Editing a minibinder against an EthD family reductase

The target is an EthD family reductase from Pseudomonadota.

Target sequence: MADKTYWKILLLMKRKPGTTMAQFEDYYENHHVPLCRPYMQGIARYFRRYLTPQPHAESGTCEELPYDVISEMWFEDEATFQGTLGYITTTVMPDEVVQDELKFFHRPTMRIATVVERETDMSV

Starting binder: MIRFKSKGLEIVIFQFMKKYIFTLLRNGEYLFTVISDSLEEIIKLLKELVKEFDLDDKFEFSLVFKDGDYTYIYDKNGKLLKKQ

Co-folded model of the target and the binder:
């Protein structure tokens, strides 16, 4: 148990139609994250995990995924997690943030989740 | 950000996306969150809890928001001693 336990919020997002993955990642990393970062107290770690479809042996396809990125907010304590989750689930983002989101991702597709993690010890 | 623990209460106050967020846990259990545009509303809530639970610590917190930086110092009765 060397690692700290985190509470996590996942945001599942799809790029705006007509946007390439390269354009999407560039905008998110270089424009949208800097816009939002000053307003994100209480987050210990913040990730954008961009998804690349892979073929599956049984389906034989690299179909378009329903989401292009999993953005993760990690919290060191329950209070900041619950407060942030409460905001995200009940409150419209500031207009500045919403207008910026409209430039690069498809907001109606966005989904929000929390996780229950189960870990198997893989040490030998 | 403000973290306050006393008599089984844990209170955290912070800003997220231009709102003030107040979160309360009691004896390790999450109870509620208040989200507000008004720092004064959040401070009023804190003052009420300090009084109701006879919390005896002075507390100081710093809040940074878009219109400027302020530091607020309160006594145990929830009275604002200084704003700078």

All structures and binding outcomes here are computed predictions, with no measurements behind them.

Variant 1. What happens when the binder's loop residues Met17 and Ser62 become Phe and Asp?

Prediction: The modelled interface improves, and this variant becomes the reference, the best design so far and the base for further edits. Met17 lay against the target's Cys36, Met40, Tyr87, Met93 and Pro94. Phe keeps these and the backbone hydrogen bonds to target Tyr39 and Tyr87, while also nestling against Tyr39 and Val97. A broad ring plausibly fills this hydrophobic pocket better. Position 62 has no steady target contact either way, but the two edits are not tested separately.

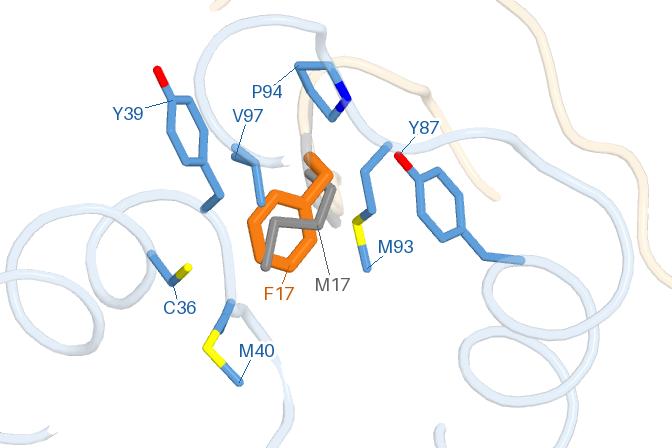
Met17 to Phe, with the old side chain gray, the new one orange, and target residues including Tyr39, Tyr87 and Val97 blue. Here and below, any dashes link polar atoms that lie close in one sampled model; the text follows the consensus of the predictions, so the two can differ.

Variant 2. How does the binder fare with Gln15 to Leu in strand 2 and Asp67 to Gly in strand 5?

Prediction: Predicted affinity is essentially unchanged, so the reference stays. Position 15 hydrogen-bonds to target Gln41 through its backbone, which Leu can do as well as Gln. Neither Asp67 nor Gly67 steadily touches the target.

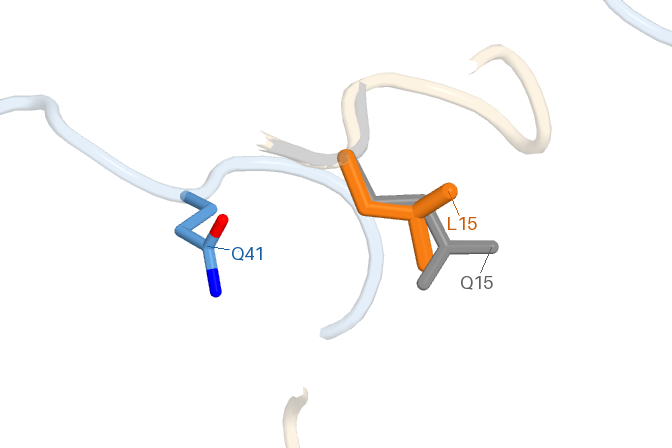
Gln15 to Leu beside target Gln41.

Variant 3. What follows from Phe16 to Met, in strand 2 of the binder, together with Phe17 to Tyr?

Prediction: The modelled interface deteriorates sharply. Met16 keeps the target's Thr84 and Tyr87 but loses Met40. Tyr17 loses Cys36, Met40 and both backbone hydrogen bonds, and binder Lys18 leaves target Tyr39 and Pro94. The neighbouring Phe rings may seat this segment together, though the blame cannot be divided.

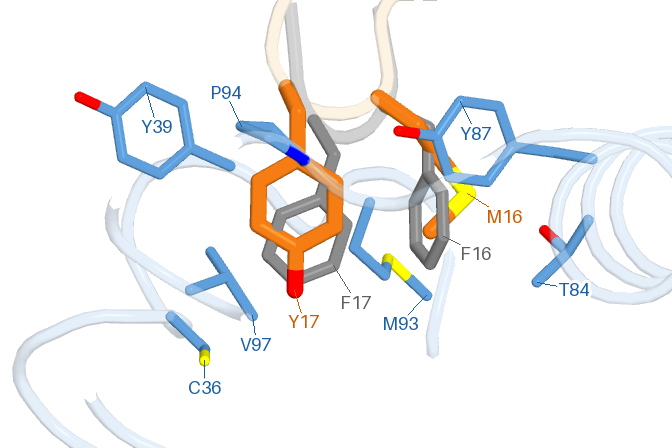
Phe16 to Met and Phe17 to Tyr, near target Tyr39, Thr84 and Tyr87.

Variant 4. Suppose Phe17 to Tyr comes instead with Ile35 to Met, in the binder's strand 4?

Prediction: This variant is less likely to bind, by the model. Tyr17 again loses target Cys36 and Met40, along with the backbone bond to Tyr87. Met35 keeps Ile's contact with target Tyr87 and adds Gly86. The polar hydroxyl of Tyr17 may suit the greasy pocket poorly, although Met35 could also contribute.

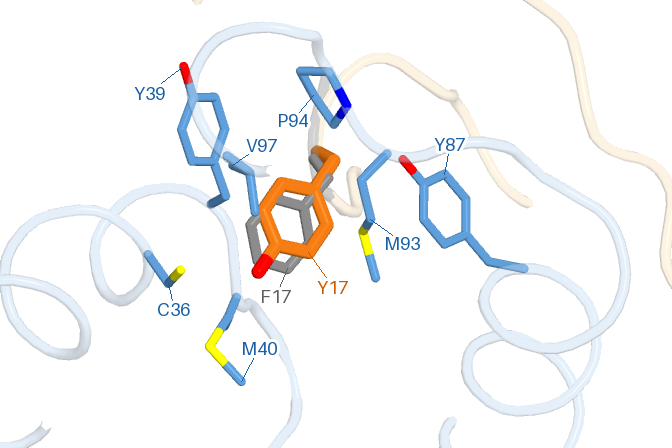
Phe17 to Tyr among target Cys36, Met40 and Tyr87.

Variant 5. What does the single binder edit Phe17 to Lys do?

Prediction: Predicted affinity falls steeply. Lys keeps the backbone bonds and forms a salt bridge with target Glu101, but its hydrophobic contacts shrink to Cys36 and Met93. The ion pair and new backbone bonds nearby apparently cannot repay the loss of the ring.

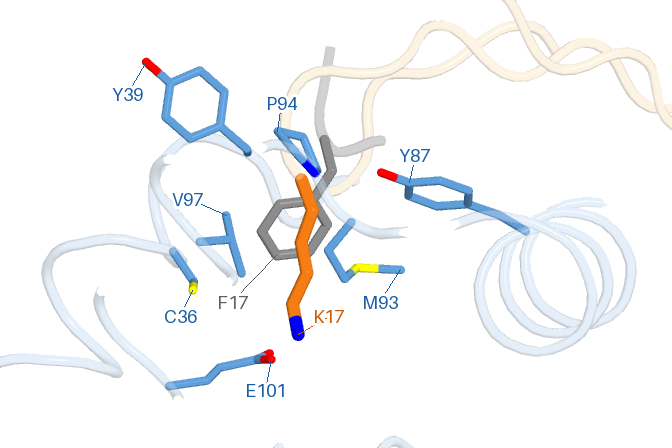
Phe17 to Lys, with target Cys36, Met93 and Glu101.

Variant 6. What is the effect of Lys18 to Arg, in the binder's loop, plus Tyr30 to Leu in strand 4?

Prediction: The pair is expected to reduce affinity. Lys18 rested against target Tyr39 and Pro94. Arg gives up Pro94, while gaining a hydrogen bond to Tyr39 and a salt bridge with Glu96. Leu30 touches target Gln82, as Tyr did. Exposed polar bonds compete with water and may be worth less than close packing, but either edit could be responsible.

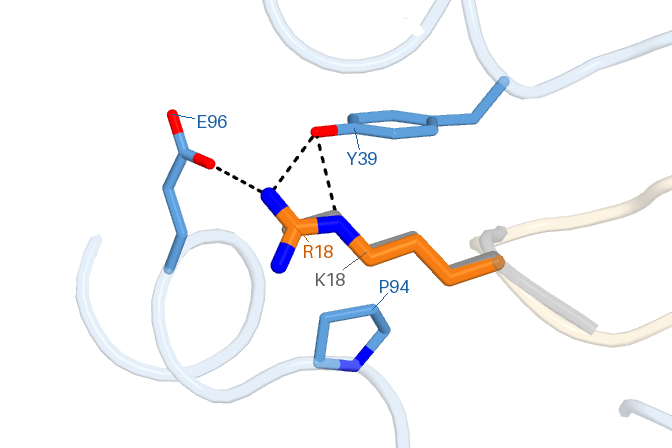
Lys18 to Arg, with target Tyr39, Pro94 and Glu96.

Variant 7. How does Gln15 to Leu fare alongside Leu81 to Ile, in the binder's strand 7?

Prediction: Predicted affinity rises, and both edits enter the reference. Leu15 loses the backbone bond to target Gln41 and only grazes it and Tyr39. Position 81 makes no steady contact before or after. Elsewhere, binder Asp67 now meets target Tyr39, and Gly68 forms a backbone hydrogen bond with target Pro38. A small shift in seating may explain the gain. Leu15 brought no gain when paired with Gly67, so neither edit can claim the credit alone.

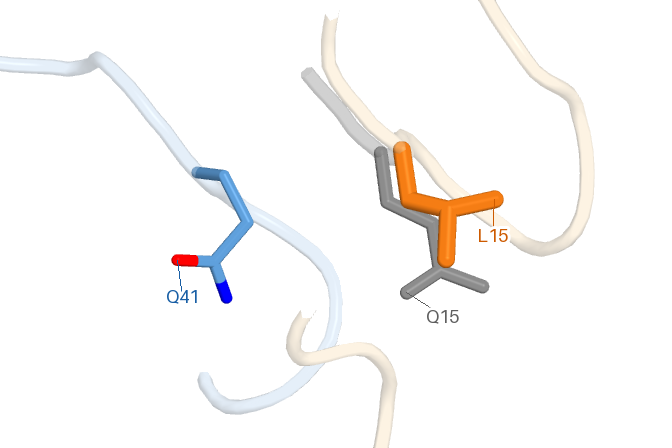
Gln15 to Leu, shown with target Gln41.

Variant 8. What if the binder takes Leu25 to His in strand 3 and Tyr30 to Arg?

Prediction: The variant is far less likely to bind, by the model, which cannot place it reliably on the target. In the reference, Leu25 lies against target Glu78 and Ala79, and Tyr30 against Gln82. More polar side chains may cover this helix poorly, but there are no trustworthy new contacts to check.

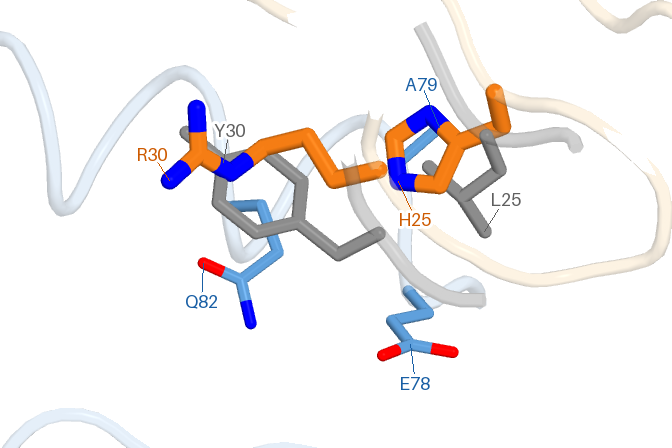
Leu25 to His and Tyr30 to Arg, with target Glu78, Ala79 and Gln82.

Variant 9. What comes of Arg3 to Glu, in the binder's strand 1, combined with Asp67 to Gly?

Prediction: The modelled interface deteriorates. Arg3 formed a salt bridge with target Asp77, whereas Glu has no steady contact and carries the same charge as Asp77. Gly67 loses target Tyr39, and the bond from binder Gly68 to target Pro38 disappears. Both losses may matter, since Asp67 now has a contact it lacked at variant 2.

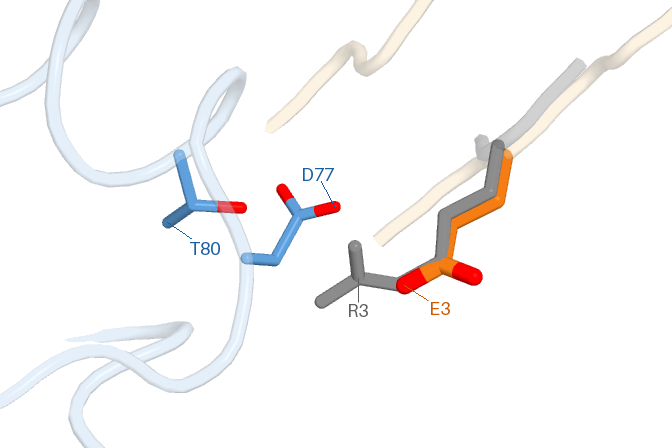
Arg3 to Glu, near target Asp77 and Thr80.

Variant 10. How do the binder edits Phe17 to Leu and Ile35 to Ala turn out?

Prediction: This is expected to be a much weaker binder. Within the target's pocket, Leu17 nestles against only Cys36 and Val97, and its backbone bond to Tyr87 is gone. Ala35 still touches target Tyr87, but binder Lys18 and Lys19 lose Pro94 and Thr91, respectively. Shrinking both side chains probably leaves the surface around Tyr87 underfilled.

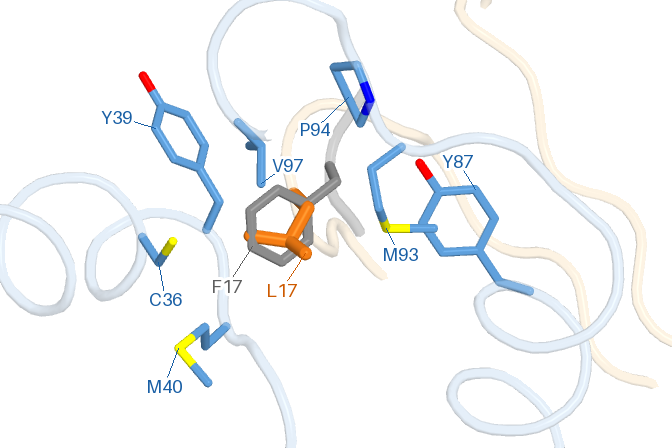
Phe17 to Leu, with target Cys36, Tyr87 and Val97.

Variant 11. What does Tyr20 to Phe, in the binder's strand 3, do by itself?

Prediction: The edit is expected to enhance affinity and is carried into the reference. Neither ring steadily touches the target, and a salt bridge between binder Lys18 and target Glu96 is lost, so the contacts do not explain the gain. Removing the hydroxyl might help the binder's own packing.

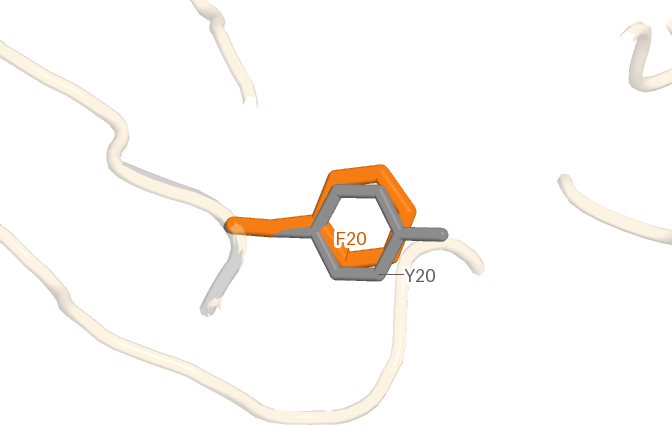
Tyr20 to Phe, with no target residue close enough to draw.

Variant 12. And what about the binder's Phe17 to Leu on its own?

Prediction: Predicted affinity falls. Leu keeps target Tyr39, Tyr87, Met93 and Pro94 but misses Cys36, Met40 and Val97. Binder Phe16 also loses target Met40. Hydrophobicity alone seems insufficient: here and in variant 10, Leu covers only part of the pocket that Phe spans.

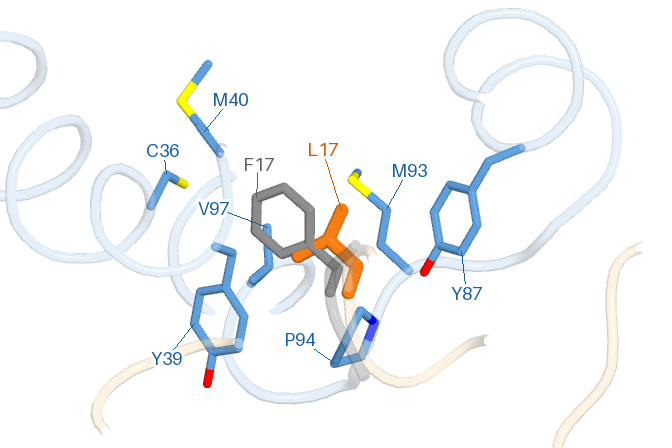
Phe17 to Leu among target Cys36, Tyr39, Met40 and Val97.

Variant 13. What results from Phe16 to Pro with Phe17 to Met in the binder?

Prediction: The modelled interface deteriorates greatly, and no dependable bound arrangement emerges. The edits remove the ring against target Met40, Thr84 and Tyr87 as well as the ring in the pocket. Pro lacks a backbone NH and may distort the strand. It is the likelier culprit, since the starting design docked with Met17, but it is not tested alone.

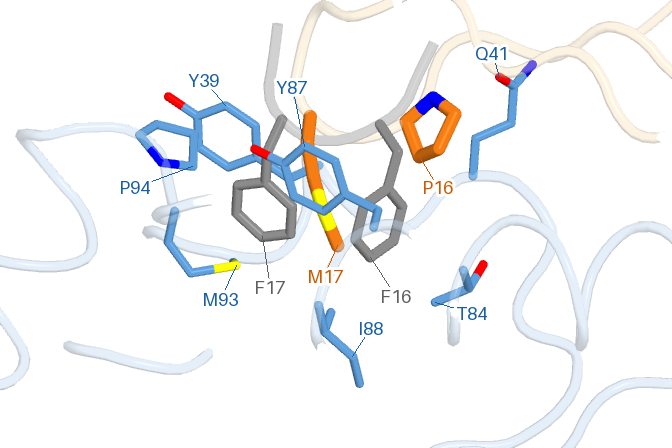
Phe16 to Pro and Phe17 to Met, near target Tyr39, Thr84 and Tyr87.

Variant 14. How does the binder respond to Arg3 to Glu together with Lys18 to Phe?

Prediction: Predicted affinity drops a long way. Glu3 again forfeits the salt bridge with target Asp77. Phe18 touches target Tyr39 and Pro94, as Lys did, while binder Thr23 loses its hydrogen bond to the backbone of target Gly83. Both edits remove positive charge near acidic target residues, Asp77 and Glu96, which may explain the size of the drop.

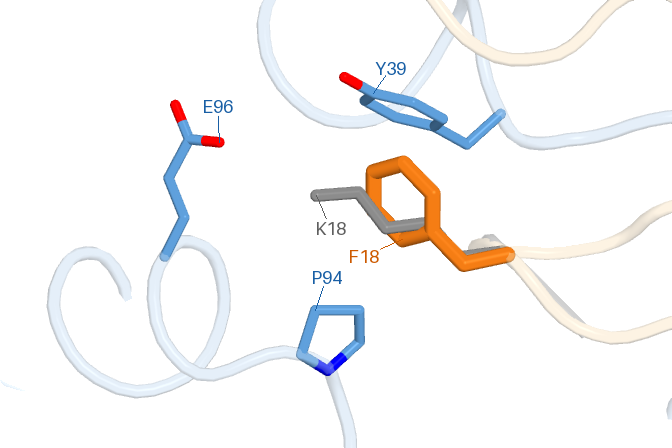
Lys18 to Phe, with target Tyr39, Pro94 and Glu96.

Variant 15. What happens with the binder edits Phe17 to Tyr and Tyr30 to His?

Prediction: The variant is expected to be a weaker binder. Tyr17 keeps all of Phe's contacts this time and adds a backbone bond with target Tyr39. His30 stays against target Gln82 and adds a hydrogen bond to it. The contacts thus do not explain the result. Burying the Tyr17 hydroxyl may be costly, which would fit all the Tyr17 variants, though each carries a second edit.

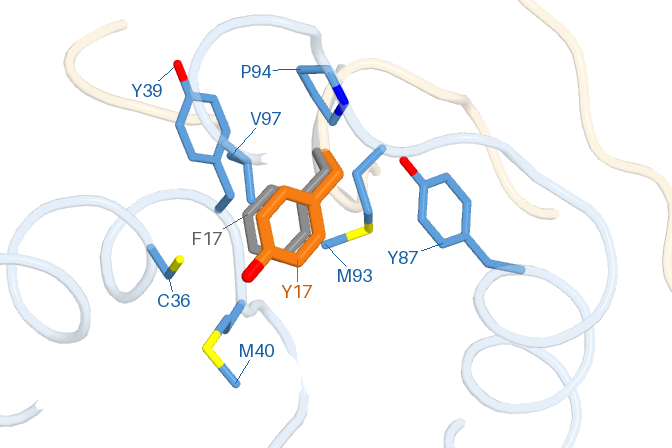
Phe17 to Tyr, surrounded by target Cys36, Tyr39, Met40 and Tyr87.

Variant 16. What is the outcome of Leu25 to Phe plus Lys66 to Gln, in the binder's strand 5?

Prediction: The pair is expected to reduce affinity. Phe25 meets target Glu78 and Ala79, as Leu did, and position 66 only brushes target Gln41 either way. Binder Lys18 regains its salt bridge with target Glu96, but binder Thr23 loses both Ala79 and its bond to Gly83. The bulkier ring may lift strand 3 off the target helix, although Gln66 cannot be excluded.

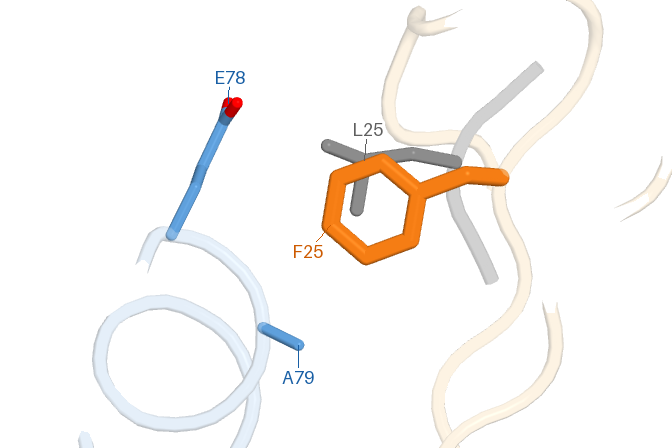
Leu25 to Phe, with target Glu78 and Ala79.

The best design overall is variant 11, which carries Gln15 to Leu, Met17 to Phe, Tyr20 to Phe, Ser62 to Asp and Leu81 to Ile. Its interface is modelled with confidence, and it is predicted to be a much stronger binder than the starting design.

Final binder: MIRFKSKGLEIVIFLFFKKFIFTLLRNGEYLFTVISDSLEEIIKLLKELVKEFDLDDKFEFDLVFKDGDYTYIYDKNGKLIKKQ

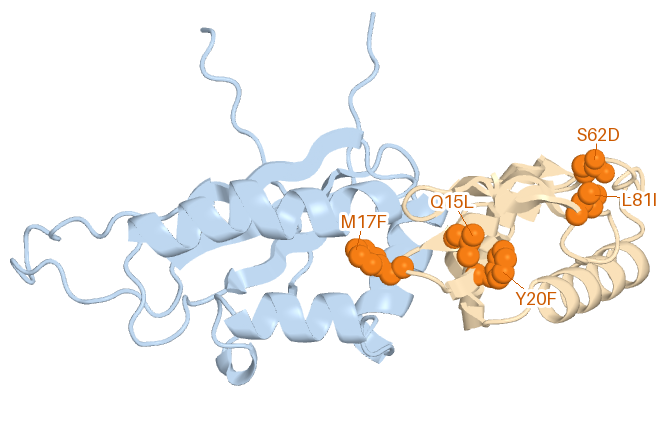
The final complex, with the target pale blue, the binder pale orange, and side chains that differ from the start as orange spheres.

The predictions favor a binder anchored by Phe17, filling the target pocket of Cys36, Tyr39, Met40, Tyr87, Met93, Pro94 and Val97, with Phe16 beside it against Met40, Thr84 and Tyr87. The target helix from Glu78 to Tyr87 appears to want mostly nonpolar cover, supplied by binder Val12, Phe14, Ile21, Leu25, Tyr30 and Ile35, with Thr23 hydrogen-bonding to target Gly83. At the edges, paired edits support keeping binder Arg3 opposite target Asp77, Lys18 against target Tyr39 and Pro94, and Asp67 against target Tyr39. Away from the interface, binder position 20 is favored as Phe.

The clearest thing to avoid is a smaller or charged side chain at binder position 17. On the weaker evidence of paired edits, the predictions also disfavor Tyr17, Met or Pro at 16, an acid at 3, and replacing Leu25 or Tyr30 with the residues tried. Extra hydrogen bonds and salt bridges did not rescue these variants when hydrophobic packing was lost.